Engineer: What surface of the target, the RapGH repressor from Eubacteriales, does this minibinder cover? Here are the sequences.

Target: MDDATLAVVIGDNIRKYRERANLTQGQLAEQAGVGTAFISRVERGEKMMKLKTLYAIADALQVGFDALVYQEHHNVSSQNIIKMLSNKSPEFISGVEQLVRVCIDQFDKEDL

Starting binder: SSKEEKLIQEALDLAIEGASGESKESAREAAKQIADIAKQMRSEKNKRILTNLIGPVFLRALLNNGDDDDDDDDDYNDDDYYFYHYVKEIQ

Predicted complex (target, then binder):
Amino acid sequence: MDDATLAVVIGDNIRKYRERANLTQGQLAEQAGVGTAFISRVERGEKMMKLKTLYAIADALQVGFDALVYQEHHNVSSQNIIKMLSNKSPEFISGVEQLVRVCIDQFDKEDL
Amino acid sequence: SSKEEKLIQEALDLAIEGASGESKESAREAAKQIADIAKQMRSEKNKRILTNLIGPVFLRALLNNGDDDDDDDDDYNDDDYYFYHYVKEIQ
């Protein structure tokens, strides 16, 4: 993995956790002590940052370094889905499977 | 596994020693040893645990080396490189 690829991974994760926290880029920038334009560039994967800046963003988002720098895989998301389904009825699980099929079909069509 | 649990304990001891040290070189050496341990991990969970140990050790080494009032948030130096090198290697 090169630096350009890692910058994209970090940017995607920062955007993901920022949106989950219902923060604007400006609000995250304020909490992390950086400029809003910097957050925008980082989220687009245009820059690598100093480690202290990465720590400040991680702290503002209330996540660890692993959440920002680790490339997310289907296995992590699949484990969460499995956990969510572990106490559900067979009828509920069947409904979730149908929703997943619809989403897959929509995503494949929208790539064009 | 019991082997990976022992390796995590070794990594934790190294992180504590690196964080207690007074020199950047001591913290870098601890972080390099933890990175070598992380390469032996098969568990994704354990790799993430070690990533969360290594980052603060490198950061403490960087903060101990003087004035950090630089406002240039998008430039990293050779010292930041070691953490990102570790991250690229474990993925």
């Amino acid at each position: 993995m090169d630096d350009a690829t890692l910058a994209v991974v970090i940017g995607d994760n920062i955007r993901k956790y920022r949106e989950r926290a219902n923060l604007t880029q400006g609000q995250l920038a304020e909490q992390a002590g950086v400029g809003t334009a910097f957050i925008s560039r980082v989220e687009r994967g245009e820059k690598m940052m100093k480690l202290k800046t990465l720590y400040a963003i991680a702290d503002a988002l209330q996540v660890g370094f692993d959440a920002l720098v680790y490339q997310e895989h289907h296995n992590v998301s699949s484990q969460n889905i499995i956990k969510m389904l572990s106490n559900k009825s067979p009828e509920f699980i069947s409904g979730v499977e149908q929703l997943v099929r619809v989403c897959i079909d929509q995503f494949d069509k929208e790539d064009l | 596994s019991s082997k990976e649990e022992k390796l995590i304990q070794e990594a934790l001891d190294l992180a504590i020693e690196g964080a207690s040290g007074e020199s950047k070189e001591s913290a870098r050496e601890a972080a390099k040893q933890i990175a070598d341990i992380a390469k032996q991990m098969r568990s994704e969970k354990n790799k993430r645990i070690l990533t969360n140990l290594i980052g603060p050790v490198f950061l403490r080494a960087l903060l101990n080396n003087g004035d950090d009032d630089d406002d240039d948030d998008d430039d990293y130096n050779d010292d930041d490189y070691y953490f990102y090198h570790y991250v690229k290697e474990i993925q």

Analyst: It covers a stretch of helices and loops, including the target's L6, the segment from K47 to Y55, and the segment from G64 to E72. The binder meets them with its third and fourth helices and the acidic loop between. Every structure and outcome here comes from comparing computed models, with nothing measured. Each candidate is built on the reference, the best design so far.

Engineer: With L62E, would the binder hold the target more firmly?

Analyst: Yes, it is predicted to, and this becomes the reference. In the third helix, glutamate lies against the target's L51 just as leucine does. Elsewhere, the binder's R48 loses its salt bridge to the target's E72, and D80 loses its hold on the target's K50 and L51. These contacts don't explain the gain.

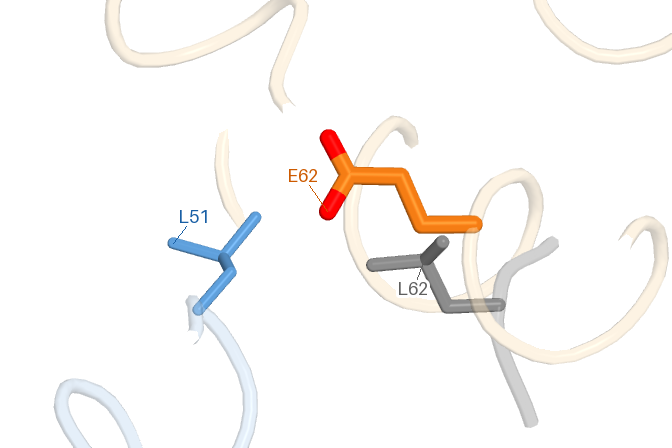
L62E beside the target's L51, with the old side chain gray, the new one orange and target residues blue. In every panel, a dashed line is a polar contact in that particular model; some don't hold up in repeat predictions, and the text doesn't count them.

Engineer: After F58V/D71V, how well does it bind?

Analyst: Probably far less well, so the reference stays. Before the change, F58 in the third helix only grazes the target's L51, and D71 in the loop grazes its K50. Afterwards the binder cannot be placed reliably, so neither mutation can be singled out.

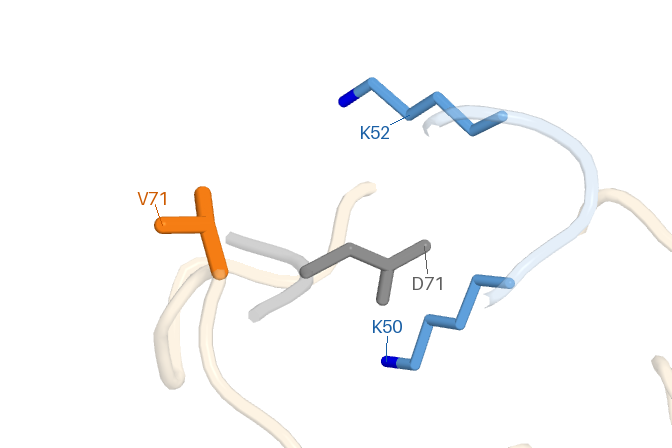
D71V laid onto the earlier design's pose, near the target's K50 and K52.

Engineer: Is P56E/E62A a help, a hindrance or neither?

Analyst: A predicted help, and both carry forward. Position 56 eases away from the target's F65, and position 62 leaves its L51. The binder's L59 and F58 take up those respective contacts, while D73 gains a backbone hydrogen bond to the target's K50. The third helix may settle better, though the credit belongs to the pair.

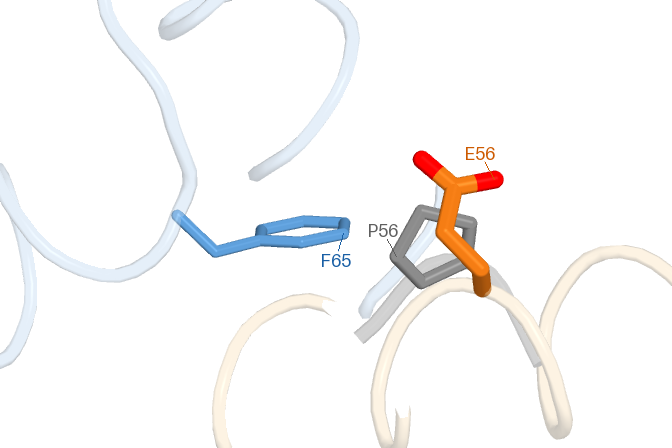
P56E beside the target's F65.

Engineer: Is Y76D/Y84F worth pursuing?

Analyst: No, it is predicted to bind worse. In the loop, aspartate gives up the tyrosine's contact with the target's K50. In the fourth helix, F84 still nestles among the target's L6, I10, M48 and L54, but lacks the hydroxyl to hydrogen-bond with its M49 backbone. Either loss could matter.

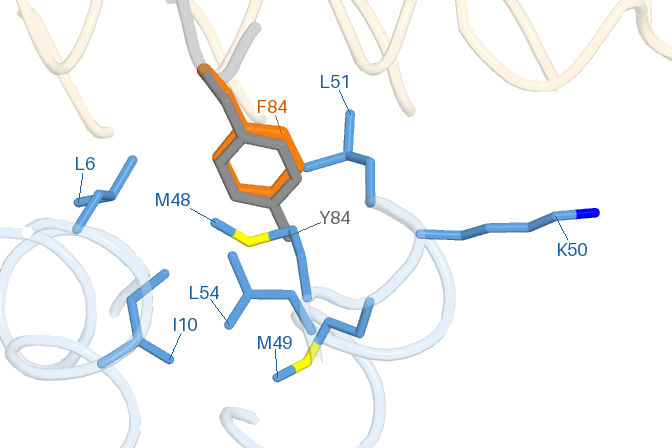
Y84F among the target's L6, I10, M48, M49 and L54.

Engineer: Which way does binding move with D72P?

Analyst: It stays about flat in the prediction, so proline isn't kept. The loop aspartate only brushes the target's K50, whereas proline rests on its V34. The binder's Y76 gains contact with the target's M48, but D73 loses its backbone bond and D74 its salt bridge to the target's K47. The changes may cancel.

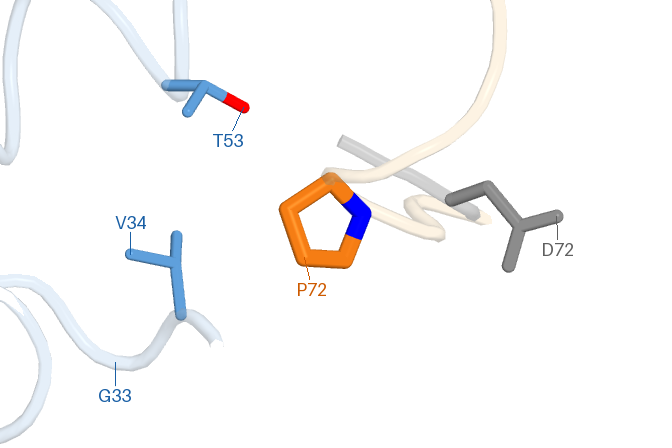
D72P near the target's G33, V34 and T53.

Engineer: Would Y84F/Q91L give a firmer hold?

Analyst: No, the predicted hold is far weaker. F84 again lacks the bond to the target's M49. At the binder's tip, leucine still touches the target's Y70, but glutamine's hydrogen bonds to the V69 and Q71 backbone are gone. The loop also loses contacts with the target's K50. Removing polar anchors at separate sites may account for the drop.

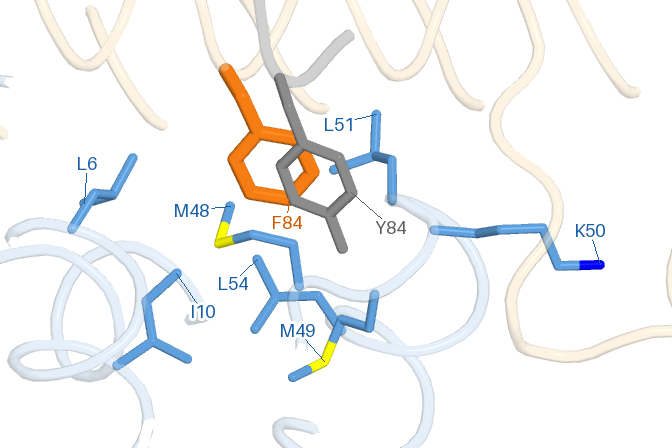
Y84F with the target's L6, I10, M48, M49 and L54.

Engineer: How well does it bind after Y84W?

Analyst: Probably far less well. Tryptophan keeps tyrosine's contacts, including the bond to the target's M49, and also reaches its V69. However, the binder's N52 loses its bond to the target's F65 backbone, and L59 comes off the target's L51 and K52. I infer that the larger ring displaces the third helix.

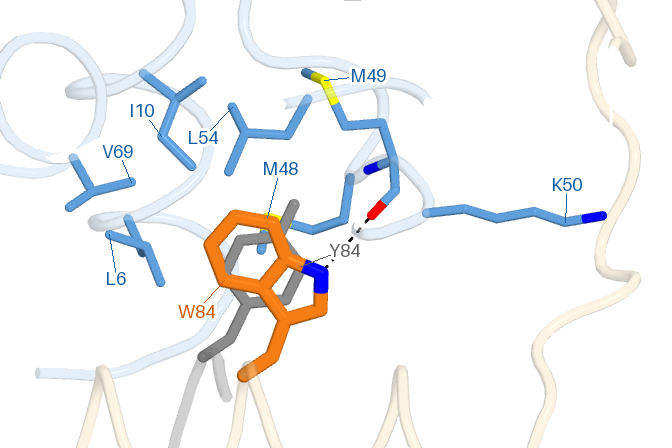
Y84W among the target's L6, I10, M48, M49, L54 and V69.

Engineer: What is your verdict on N52K/L59E?

Analyst: A large predicted hindrance. In the third helix, N52 hydrogen-bonds to D66 and to the F65 and D66 backbone on the target, while lysine merely lies against them. L59 covers the target's L51, K52, Y55 and F65, but glutamate keeps only Y55. Polar and hydrophobic contacts go together, so their shares are unclear.

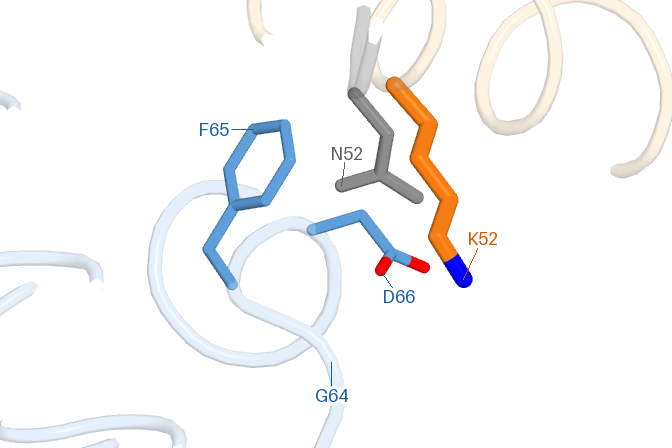
N52K beside the target's G64, F65 and D66.

Engineer: Is D80F worth taking further?

Analyst: No, predicted binding is far worse. In the reference, this fourth-helix aspartate sits against the target's K50 and hydrogen-bonds to its L51 backbone. With phenylalanine, no dependable binding arrangement emerges. A bulky ring without a hydrogen-bond acceptor probably cannot stand in for that small polar group.

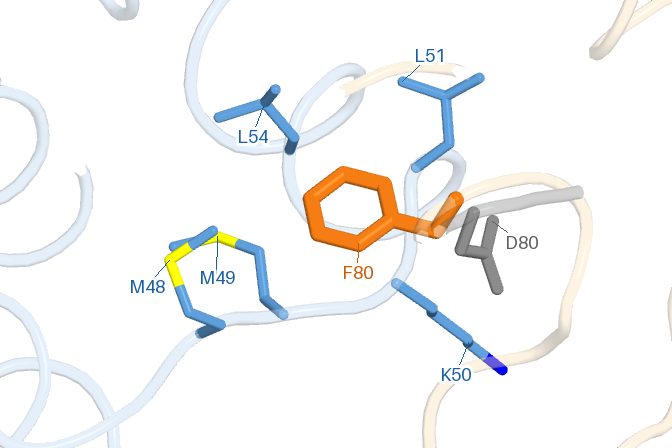
D80F laid onto the earlier design's pose, near the target's M49, K50 and L51.

Engineer: In which direction does L59R move binding?

Analyst: Downward, as modelled. Arginine forms a salt bridge with the target's D59, and both touches and hydrogen-bonds to its Y55. But leucine's contacts with the target's L51, K52 and F65 vanish, as do loop bonds to its K50. An exposed salt bridge seems poor compensation for that hydrophobic packing.

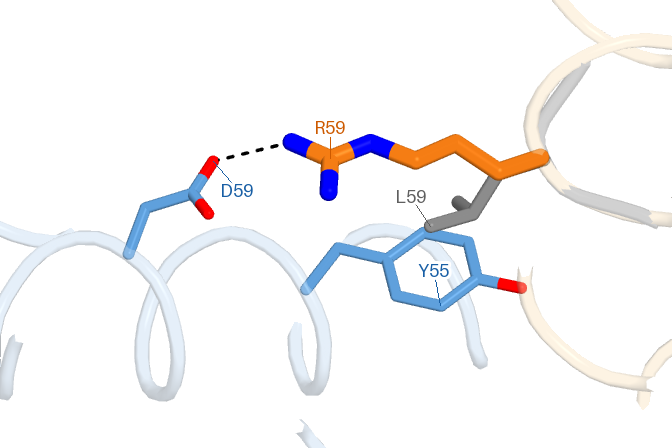
L59R near the target's Y55 and D59, with the old binder laid onto the new pose.

Engineer: Would D71G tighten the hold?

Analyst: Yes, in the prediction, and it joins the reference. This loop position bonds to the target's K50 through its backbone, so the bond survives without a side chain. The binder's Y76 gains contacts with the target's M48 and M49. Glycine may help the loop settle, or ease repulsion among its crowded aspartates.

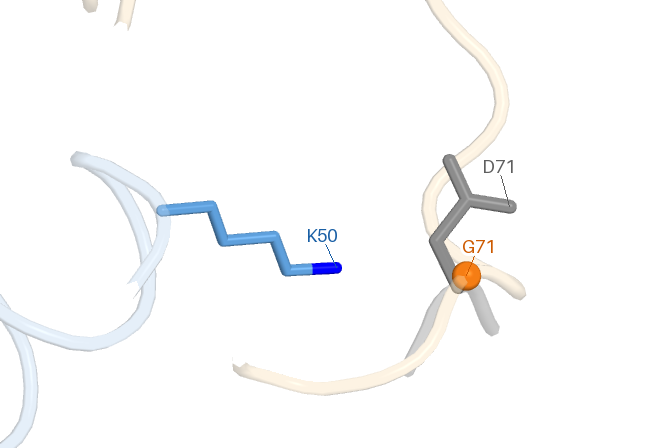
D71G beside the target's K50.

Engineer: How does it bind after Y84F alone?

Analyst: Probably less well, so tyrosine stays. Phenylalanine keeps the packing against the target's L6, M48 and L54 and touches its I10, but loses the bond to its M49 backbone. This isolates the hydroxyl and suggests that it contributes beyond the ring's packing.

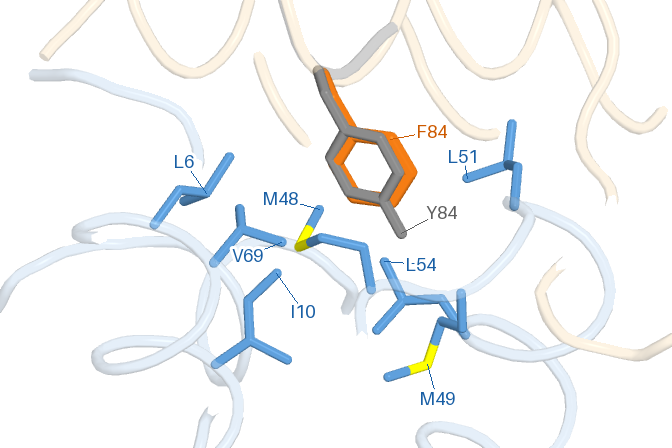
Y84F surrounded by the target's L6, I10, M48, M49 and L54.

Engineer: Does T51I/Q91N help or hinder?

Analyst: It helps in the model, and both carry forward. In the third helix, threonine scarcely reaches the target's V69 and Y70, whereas isoleucine sits against its D66 and Y70. N91 keeps glutamine's bonds to the target's V69 and Q71 backbone and adds contact with its M1. The fit looks closer, but neither mutation is tested alone.

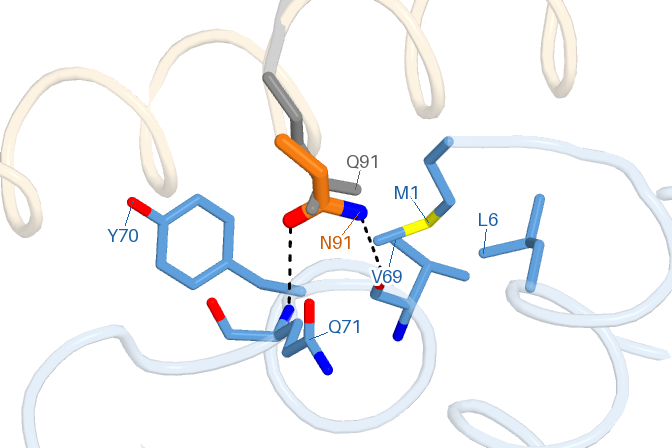
Q91N near the target's M1, V69, Y70 and Q71.

Engineer: Is Y76L worth pursuing?

Analyst: Yes, it is predicted to bind better and becomes the reference. Tyrosine lies on the target's M48 and M49, while leucine shifts to M49 and K50. A smaller hydrophobic group may suit the methionine and the lysine's carbon chain. That is tentative, since other contacts are lost, including binder D72's backbone bond to the target's K50.

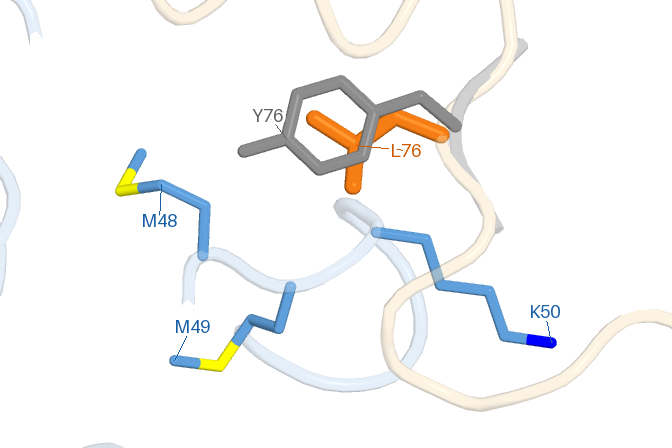
Y76L beside the target's M48, M49 and K50.

Engineer: Where does binding go with E44I/Y84R?

Analyst: Sharply downward, by prediction. In the third helix, I44 keeps the target's Y70 but loses its H73. R84 keeps the target's L6 and M48 but loses I10, L54 and the M49 bond, and the loop's backbone bonds to K50 go too. A charge in that hydrophobic pocket is a plausible cause, though E44I may contribute.

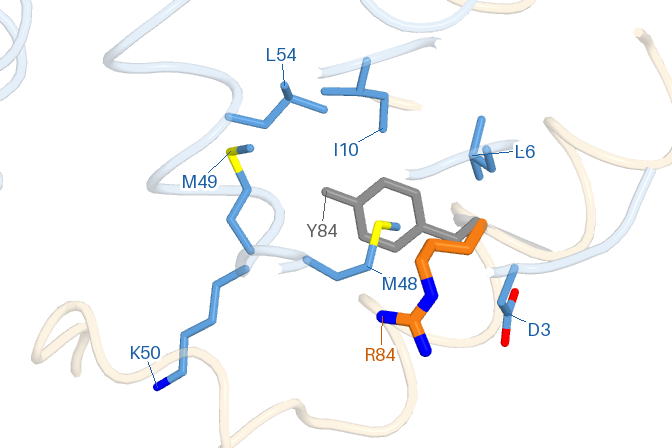
Y84R among the target's L6, I10, M48, M49 and L54.

Engineer: Would R42T make the hold firmer?

Analyst: No, it is predicted to be about as firm, and the reference stands. Neither side chain at this loop position makes lasting contact with the target, which fits the lack of effect.

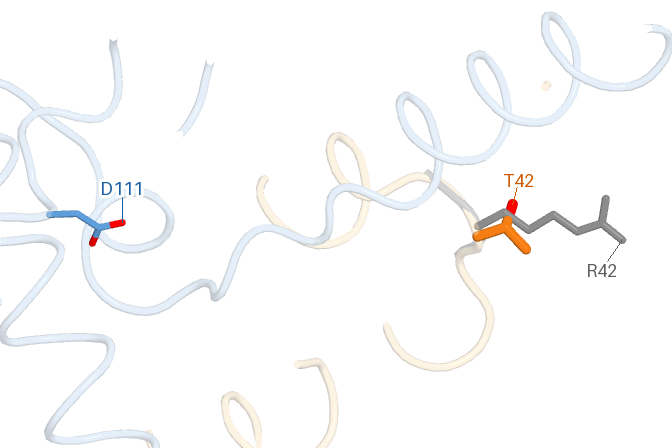
R42T with the target's D111.

Engineer: After F83Y, how well does it bind?

Analyst: Probably about as well, so phenylalanine stays. The fourth-helix ring keeps the target's L51 but loses its F65, and the binder's Y84 loses the target's I10. The added hydroxyl finds no hydrogen bond across the interface, so it appears tolerated without offering anything.

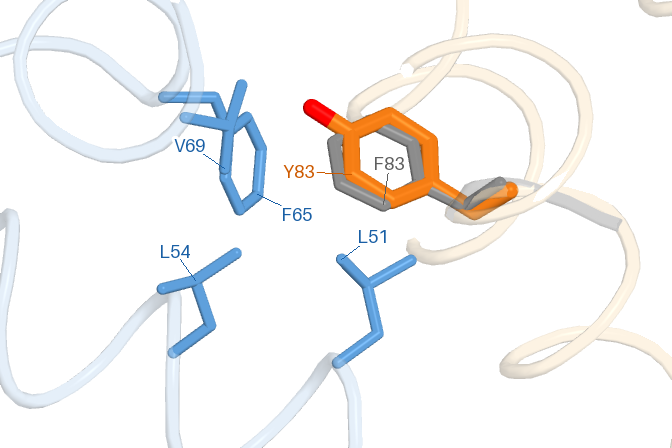
F83Y near the target's L51, L54, F65 and V69.

Engineer: Is K88M a help, a hindrance or neither?

Analyst: Neither, really, in the prediction, and lysine remains. In the fourth helix, methionine touches the same target residues, M1, D2, D3 and L6, but cannot form the salt bridge to D3. A long side chain may matter more here than its charge.

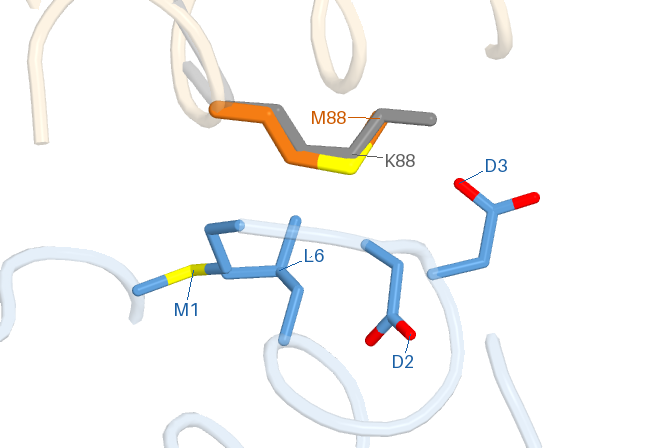
K88M beside the target's M1, D2, D3 and L6.

Engineer: Is I51F worth pursuing?

Analyst: No, it is predicted to bind far worse. Phenylalanine keeps isoleucine's contacts with the target's D66 and Y70 and adds V69, but the binder's R48 loses its salt bridge to the target's E72. The ring may crowd this spot, though the contacts don't fully explain so large a drop.

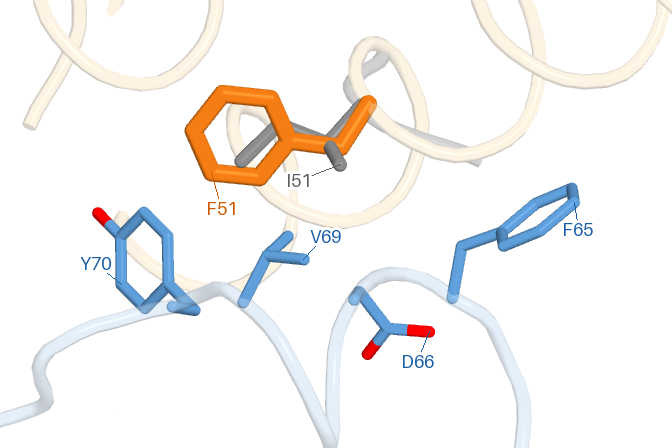
I51F among the target's F65, D66, V69 and Y70.

Engineer: Which design comes out best overall?

Analyst: The one carrying T51I/P56E/L62A/D71G/Y76L/Q91N. It is predicted to bind far better than the start, with a confidently modelled interface.

Final binder: SSKEEKLIQEALDLAIEGASGESKESAREAAKQIADIAKQMRSEKNKRILINLIGEVFLRAALNNGDDDDGDDDDLNDDDYYFYHYVKEIN

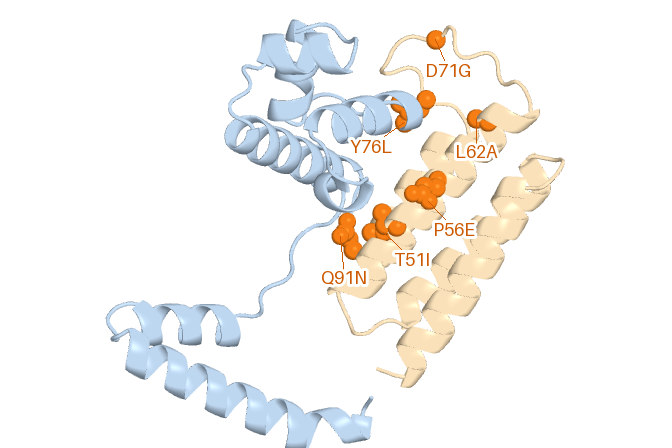
The whole final complex, with the target pale blue, the binder pale orange and side chains that differ from the start as orange spheres.

Engineer: What does this target want from a binder?

Analyst: The predictions favor well-fitted hydrophobic side chains alongside hydrogen bonds to the target's backbone. Binder position 84 suits tyrosine, which fills the target's L6, I10, M48 and L54 pocket and bonds to M49. Position 59 suits leucine, against the target's L51, Y55 and F65, and position 80 suits aspartate, bonded to its L51 backbone. Along the target's M49 and K50, the binder's loop does well with glycine at 71 and leucine at 76.

The target's stretch from F65 to Q71 appears to favor isoleucine at binder position 51, asparagine at 52 and a side-chain amide at 91, though that evidence comes mostly from paired mutations. The models argue against phenylalanine at 51 or 80, against enlarging Y84 or removing its hydroxyl, and against a charge at 59. Binder positions 42, 72, 83 and 88 tolerate the substitutions tried, with no predicted gain.